# Fitting a Helical Minibinder to a Bacterial DM2 Domain

The target was a bacterial DM2 domain-containing protein: MAAKKAAAKKAPAAKKAPAAKTRKPNASFMKEMTPSAALAEIVGNKPLPRTEVVKKLWAYIKKNNLQDAKNKRQINADDKLKPIFGGKKNVTMFEMTSLVNKQLS

The starting design was a 68-residue minibinder with three helices: MIKFTLEDLQMLAVSYAYMTDYDDEDFINDLIEIVRDAFKNKGRYKTEKEMIEDIFKKMDEILEEYKQ

Computed backbone of the complex, before any changes:
Amino acid sequence: MAAKKAAAKKAPAAKKAPAAKTRKPNASFMKEMTPSAALAEIVGNKPLPRTEVVKKLWAYIKKNNLQDAKNKRQINADDKLKPIFGGKKNVTMFEMTSLVNKQLS
Amino acid sequence: MIKFTLEDLQMLAVSYAYMTDYDDEDFINDLIEIVRDAFKNKGRYKTEKEMIEDIFKKMDEILEEYKQ
């Protein structure tokens, strides 16, 4: 049972969003990074790119129902996330991504 | 004043995609452009919160285009 992604449906678009900027961000951003021991409990201990870290992190969050029911952009820490969140029980998803970024080297 | 890095914002963009279950590469790249533009213009925001709210608003708009 994979999470089924709705493919983005192409409008027959005479009017396209201005998505066609030339810059791709990703050379250094896609570099494989080594997770800390605490983060490895969630994403594994193999080096991996930040995009894979985030993918695995969100799979964990959804599996364990850690999104706040009223604000899906807020994450409630369980025992594994709490050390990563610096002991906080709740963080915004922005705070979470910043804290997780510090767990990669 | 604003302390977060471009890498922090790039991770936010990718996180938004997986939160919404839209992991399409073109969608992710559109989100990354939103955060890059916001970071480039970070001096126009009064607070970090204002910047993050603007980023989410723009990401929500792009998501609605992809849902069609």
């Amino acid at each position: 049972m994979a999470a089924k992604k709705a493919a983005a449906k192409k409008a027959p678009a005479a009017k396209k969003a201005p998505a066609a900027k030339t810059r791709k961000p990703n050379a250094s951003f896609m570099k494989e990074m080594t997770p800390s021991a605490a983060l490895a409990e969630i994403v594994g201990n193999k080096p991996l790119p930040r995009t894979e870290v985030v993918k695995k992190l969100w799979a964990y969050i959804k599996k364990n129902n850690l999104q706040d029911a009223k604000n899906k952009r807020q994450i409630n820490a369980d025992d594994k996330l709490k050390p990563i969140f610096g002991g906080k029980k709740n963080v915004t998803m922005f705070e979470m991504t910043s804290l997780v970024n510090k767990q990669l080297s | 004043m604003i302390k977060f890095t471009l890498e922090d914002l790039q991770m936010l963009a990718v996180s938004y995609a997986y939160m919404t279950d839209y992991d399409d590469e073109d969608f992710i790249n559109d989100l990354i452009e939103i955060v890059r533009d916001a970071f480039k213009n970070k001096g126009r925001y009064k607070t970090e919160k204002e910047m993050i709210e603007d980023i989410f608003k723009k990401m929500d708009e792009i998501l609605e285009e992809y849902k069609q």

Let's begin with the site. The binder's first helix lay along a hydrophobic surface formed by target Phe29, Val54, Trp58, Met93 and Phe94, with positively charged Arg50, Lys62 and Arg73 around it. The second helix sat near target Arg23 and Pro25, and the third reached Arg73, Met93 and Phe94.

Every structure and binding change here was predicted by a computational model, and none was observed experimentally. Each design put a few swaps into the template, meaning the best design up to that point.

## The hydrophobic surface and its charged rim

With Q10L/F39Y/I62L, predicted engagement of the target persisted essentially unchanged. On helix 1, Leu10 leaned against target Phe29 just as glutamine had, so the greasier side chain found no new partner. Binder positions 39 and 62, on helices 2 and 3, had no lasting target contact before or after.

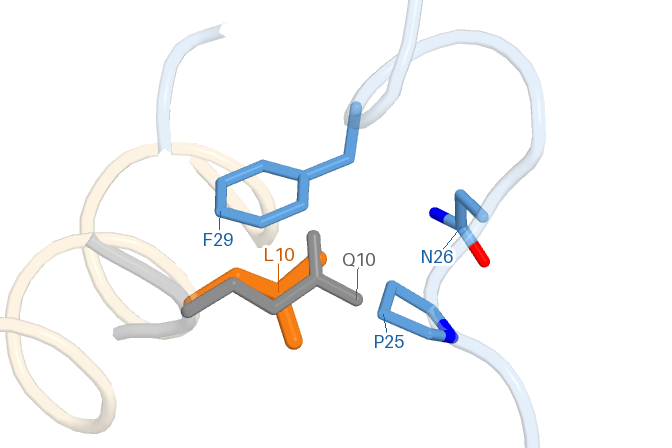
Q10L beside target Pro25, Asn26 and Phe29, with the old side chain gray, the new one orange and target residues blue. In every panel, a dashed line is a polar contact in that particular model; the text counts only contacts that most of the models share.

Against the target, M19K/I32M/F56Y made for a binder of similar computed strength. At the end of helix 1, Lys19 kept methionine's contacts with target Trp58 and Met93 and reached Lys72, but brought its positive charge near Arg73. Met32 on helix 2 added target Phe29 to its Pro25 contact, while Tyr56 on helix 3 kept phenylalanine's partners. Small gains and costs may have cancelled.

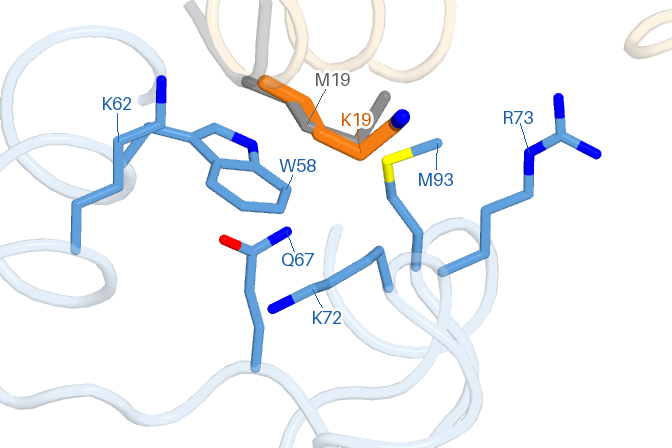
M19K among target Trp58, Lys72, Arg73 and Met93.

Consider D23N/D30E/R36M, which tended to leave modelled binding alone. On helix 2, Arg36 had sat near the like charge of target Arg23, and methionine rested against that residue instead. This looked chemically sensible, yet the design gained nothing overall. Binder positions 23 and 30 made no stable contact either way.

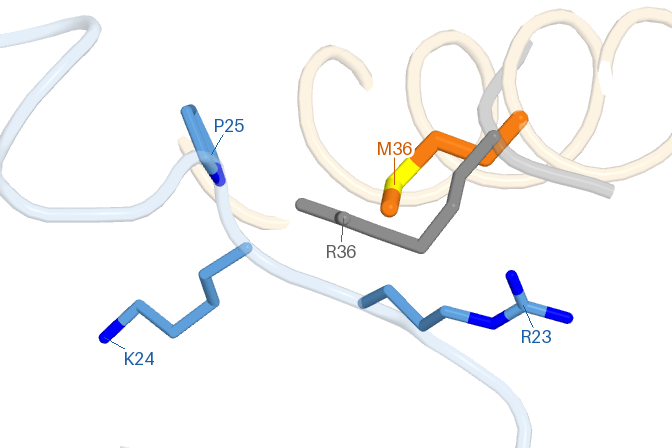
R36M beside target Arg23, Lys24 and Pro25.

Predicted engagement by the F4I/Y16I/D21K design waned. Asp21, in the loop after helix 1, had formed a salt bridge with target Lys62, whereas Lys21 only grazed it. Binder Ile4 kept the contact with target Phe94, and Ile16 settled against Met93, which tyrosine had merely brushed. The charge reversal was the likeliest cause, although it was never tested alone.

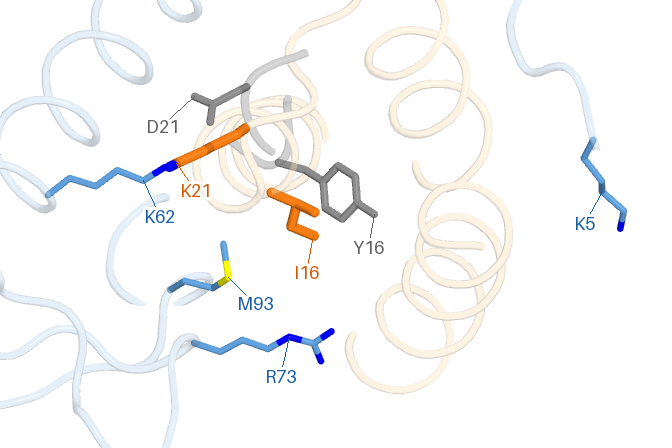
D21K and Y16I with target Lys62, Arg73 and Met93.

Q10L/F56M/I62L made for a binder predicted to match the template. Binder Phe56 had touched target Arg73 and Met93, and methionine retained only Arg73. Leu10 again met target Phe29, and Leu62 found no partner. The link from position 56 to target Met93 therefore seemed dispensable here.

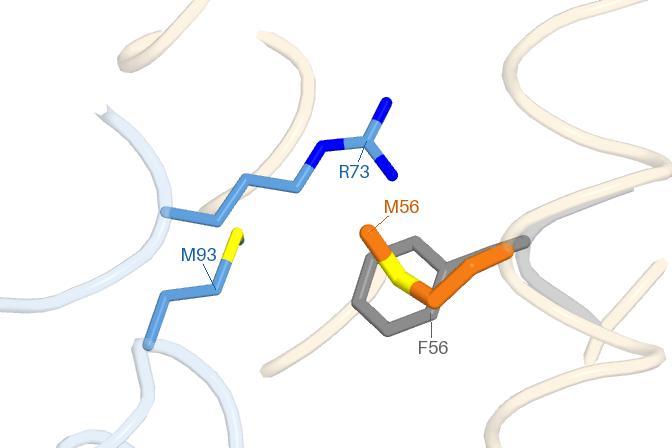
F56M beside target Arg73 and Met93.

Now take I2P/M19Y/E33D, which left computed binding about where it was. Tyr19 preserved methionine's contacts, reached target Lys72 and hydrogen-bonded to Arg73, while binder Ser15 picked up target Met93. Position 2 stayed out of the interface, and position 33 still only skimmed target Arg23. Extra contacts, then, did not guarantee a better prediction.

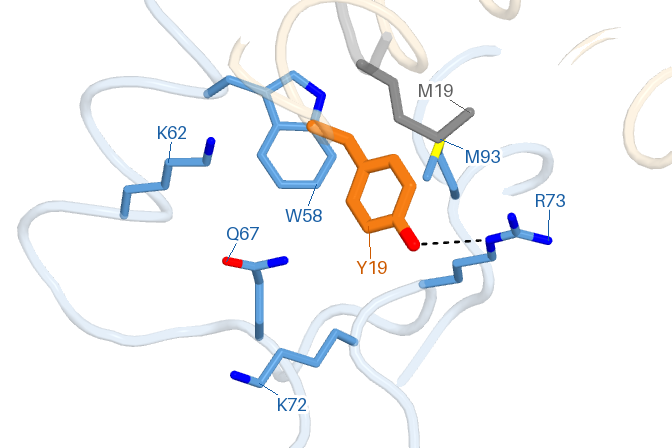
M19Y among target Trp58, Lys72, Arg73 and Met93.

For D21E/E65D/Y66H, modelled engagement held steady. The longer Glu21 kept the salt bridge to target Lys62 and also lay against it, though binder Tyr18 lost its backbone hydrogen bond to that lysine. The helix 3 swaps had no regular target partners. Set beside the earlier lysine swap, this suggested that charge mattered more than length at position 21.

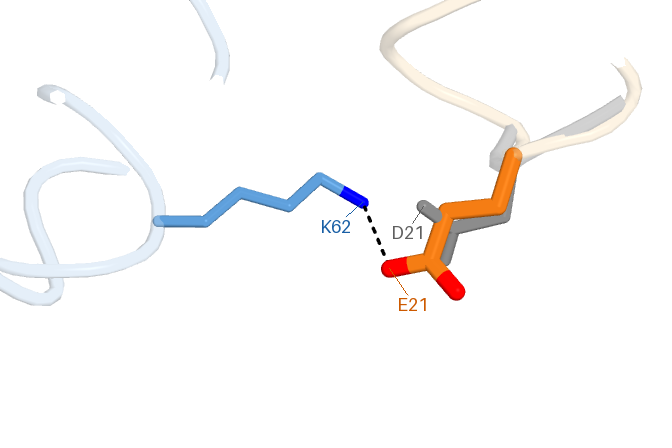
D21E beside target Lys62, with the old binder laid onto the new pose.

L12F/E65D/Y66M gave an essentially unchanged binder in the predictions. On helix 1, Phe12 occupied leucine's place against target Met93 and Phe94. Nearby, binder Met11 reached target Val100, and Ser15 gained a backbone hydrogen bond to Trp58. Positions 65 and 66 remained uninvolved. The patch apparently accepted a larger hydrophobic side chain without rewarding it.

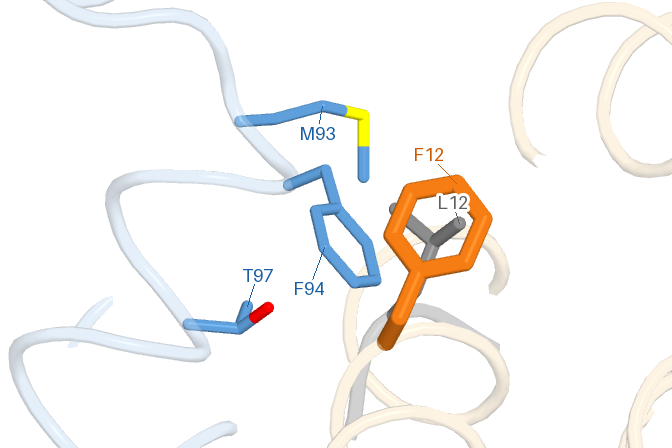
L12F with target Met93, Phe94 and Thr97.

Consider Q10L/M19E, which also tended to leave predicted binding alone. Leu10 touched target Pro25 as well as Phe29. Glu19 stayed against target Trp58 and Met93, but lost Arg73 and hydrogen-bonded to Gln67. You might have expected an acid to pair with that arginine, but no salt bridge appeared. The starting design remained our template.

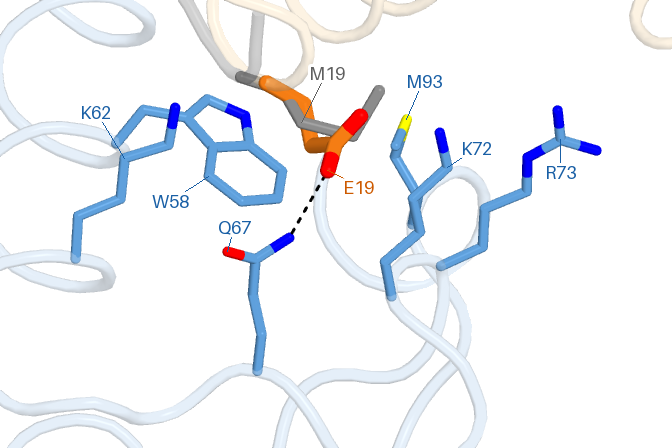
M19E among target Trp58, Gln67, Arg73 and Met93.

## Helix 1 and the flanking helices

Predicted engagement by the M19Y/D30V/M51I design intensified, and it became the template. Tyr19 again added target Lys72 and a hydrogen bond to Arg73. Val30 brushed target Thr22, where aspartate had had no partner, and Ile51 on helix 3 stayed outside the interface. Along helix 2, Glu33 now rested on target Thr22 and Arg36 on Arg23.

Since M19Y had already appeared in a design that gained nothing, the other swaps probably contributed, perhaps by settling helix 2 against the target's N-terminal loop. No single swap could be credited.

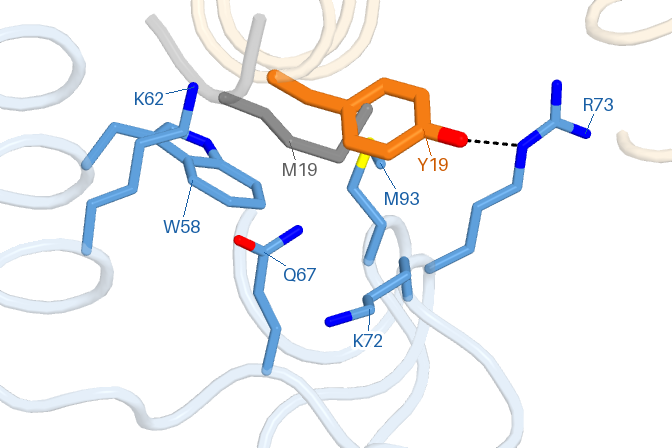
M19Y with target Trp58, Lys62, Lys72, Arg73 and Met93.

Against the target, M11L/L12Y made for a worse predicted binder than this new template. Leu11 kept methionine's partners, target Phe29, Arg50 and Asn101, and added Val54 and Thr97. Tyr12 still met target Met93 and Phe94. However, binder Asp8 lost touch with target Phe94 and Ser98, and Ser15 with Met93. Branching at position 11, or a hydroxyl on a greasy patch at position 12, may have disturbed the seating of helix 1.

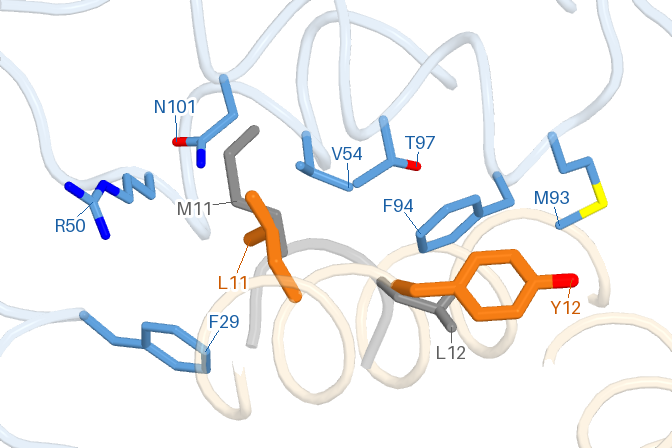
M11L and L12Y with target Phe29, Arg50, Val54, Met93 and Phe94.

Next take E33Q/F56V, which scarcely moved computed binding and was not kept. Gln33 gave up glutamate's hydrogen bond to the backbone of target Arg23 but reached Lys21, while binder Asn29 formed its own backbone bond with Arg23. The smaller Val56 left target Arg73 and Met93 for Phe94, which lost its contacts with binder Phe4, Asp8 and Leu9. These exchanges seemed to balance.

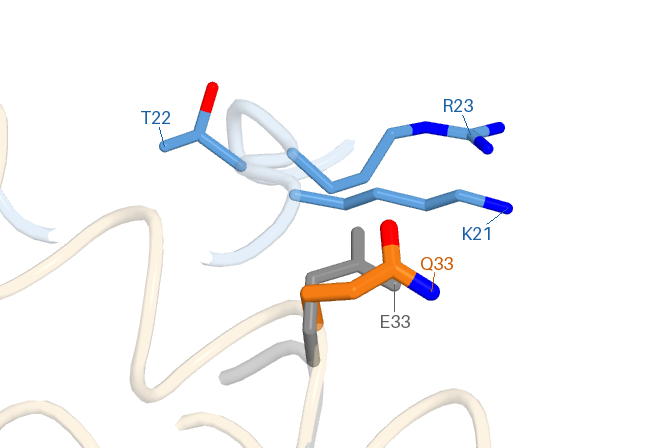
E33Q beside target Lys21, Thr22 and Arg23.

## The target's N-terminal loop and the Phe94 patch

With E7T/R36Y, modelled engagement intensified, and both swaps were carried forward. On helix 1, Glu7 had hydrogen-bonded to target Ser28 and touched Arg50; threonine lost that bond, kept Arg50 and added Phe29. Tyr36 lay against target Arg23 as arginine had, but offered a neutral ring in place of a competing positive charge.

Binder Asn29 also gained contacts with target Arg23 and Lys24, including a backbone-to-backbone hydrogen bond with Arg23. A better-seated loop was a plausible explanation, but the swaps were never separated, and the earlier Met36 design suggested that removing the charge was not always enough.

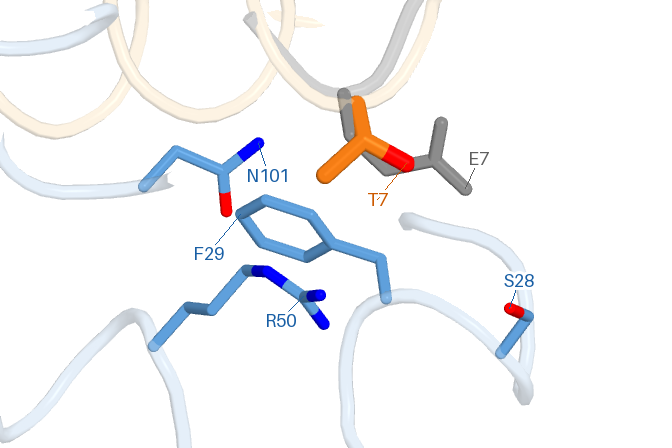
E7T among target Ser28, Phe29, Arg50 and Asn101.

N29L/I32M made for a weaker binder in the predictions. Asn29 had nestled against target Thr22, Arg23 and Lys24; leucine touched only Pro25, and the backbone bond disappeared. Met32 traded target Arg23 for Phe29, and binder Glu33 lost a salt bridge to target Lys21. I32M had been tolerated on the starting template, so suspicion fell mainly on losing the small, polar asparagine.

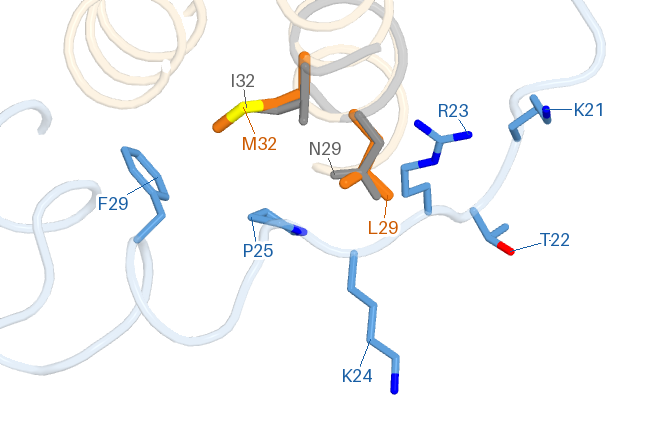
N29L and I32M with target Lys21 through Pro25, and Phe29.

Consider L12V/V30R, which tended to worsen computed binding. The shorter Val12 kept target Phe94 but no longer reached Met93. Binder Asp8 and Leu9 also let go of target Phe94, and Ser15 of Met93. Arg30 touched target Ala20 as valine had, while bringing positive charge toward a lysine-rich stretch. Either an underfilled patch or repulsion could have been responsible.

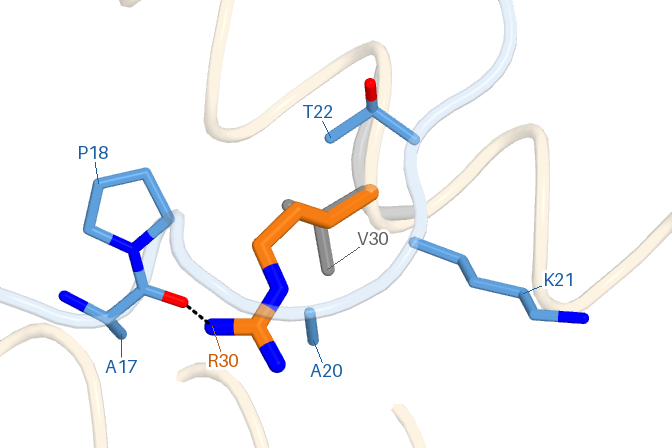
V30R near target Pro18, Ala20, Lys21 and Thr22.

Predicted engagement by the V30D/Y36R design waned. Both swaps restored starting residues, and the pose shifted. Position 30 lost target Ala20, position 36 lost Arg23, and binder Asn29 gave up its backbone bond along with target Thr22 and Lys24. Because Thr7, Tyr19 and Ile51 were still present, this supported a role for at least one of Val30 and Tyr36.

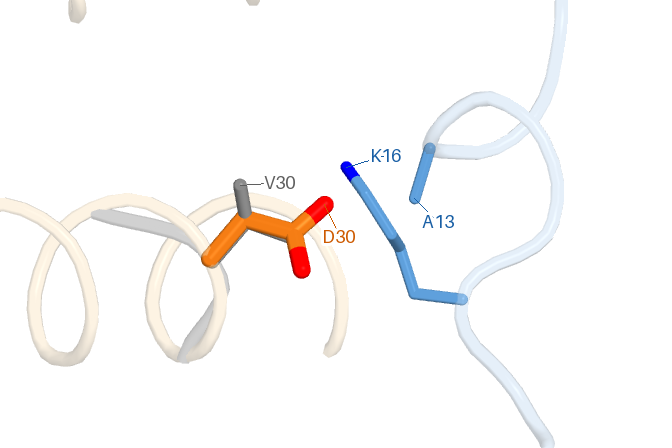
V30D with target Ala13 and Lys16, the old binder laid onto the new pose.

Against the target, Y36R/I52V made for a poorer modelled binder. Arg36 again faced the like charge of target Arg23, binder Asn29 lost its backbone bond, and Val30 moved from target Ala20 to Thr22. On helix 3, Val52 kept isoleucine's contact with target Phe94. Repulsion at position 36 was the simpler reading, though a cost from the smaller valine could not be excluded.

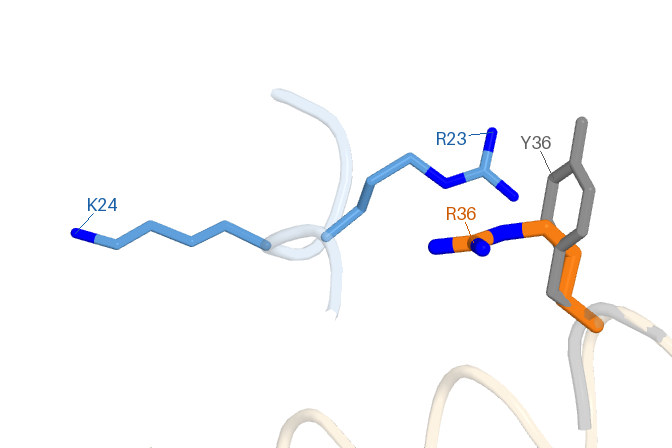
Y36R beside target Arg23 and Lys24.

Now take I52L/I62M, which left predicted binding much the same, so the template stood. Leu52 still met target Phe94, and Met62 touched target Ala20, as Ile62 did in this template. Both helix 3 positions seemed to tolerate another hydrophobic side chain of similar size.

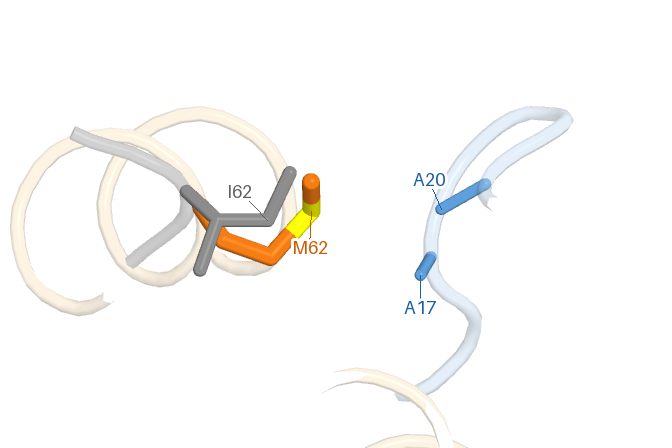
I62M near target Ala17 and Ala20.

With M11F/L12V, computed engagement weakened. The bulky Phe11 kept methionine's partners and spread onto target Val54, Thr97, Val100 and Leu104. Yet Val12 again fell short of target Met93, binder Asp8 and Leu9 again lost Phe94, and Thr7 lost Phe29. The repeated pattern pointed toward valine being too small, although the ring at position 11 may also have displaced the helix.

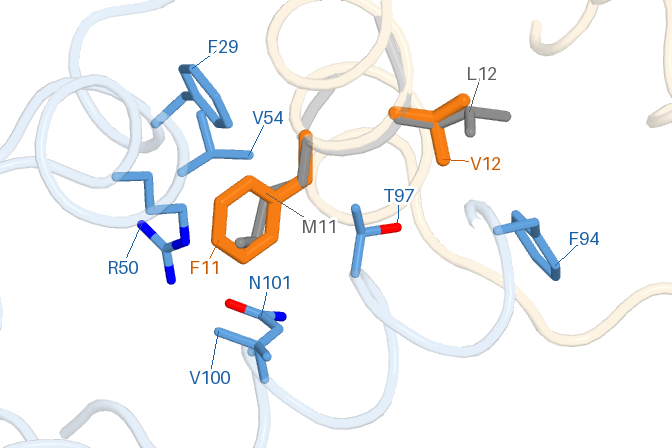
M11F and L12V with target Phe29, Val54, Phe94, Thr97 and Val100.

## The whole interface

The best design carried E7T/M19Y/D30V/R36Y/M51I and was predicted to bind far better than the start, with a confidently modelled interface.

Its sequence was: MIKFTLTDLQMLAVSYAYYTDYDDEDFINVLIEIVYDAFKNKGRYKTEKEIIEDIFKKMDEILEEYKQ

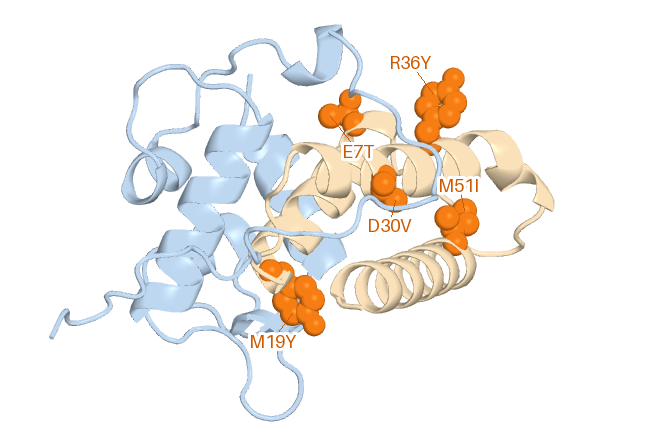
The final complex, with the target pale blue, the binder pale orange and side chains that differ from the start as orange spheres.

So what did this target want? At the centre, the predictions favored a largely hydrophobic helix 1: Met11 and Val14 against target Phe29, leucine or phenylalanine at position 12 against Met93 and Phe94, and Ser15 and Tyr18 at Trp58. Binder positions 19 and 56 were more forgiving. At the rim, they favored an acid at position 21, paired with target Lys62.

Along the target's N-terminal loop, the predictions favored a combination on helix 2: polar Asn29, small hydrophobic Val30 and aromatic Tyr36. Binder Asp23, Asp24 and Glu33 formed salt bridges with the loop's lysines, although glutamine was tolerated at position 33.

The predictions went against designs with a positive charge at binder position 21, 30 or 36, leucine at 29, or valine or tyrosine at 12, and neither design that replaced Met11 held up. Because swaps always came in groups, these remained inferences. Overall, the predictions favored keeping helix 1 seated while helix 2 held the target's loop.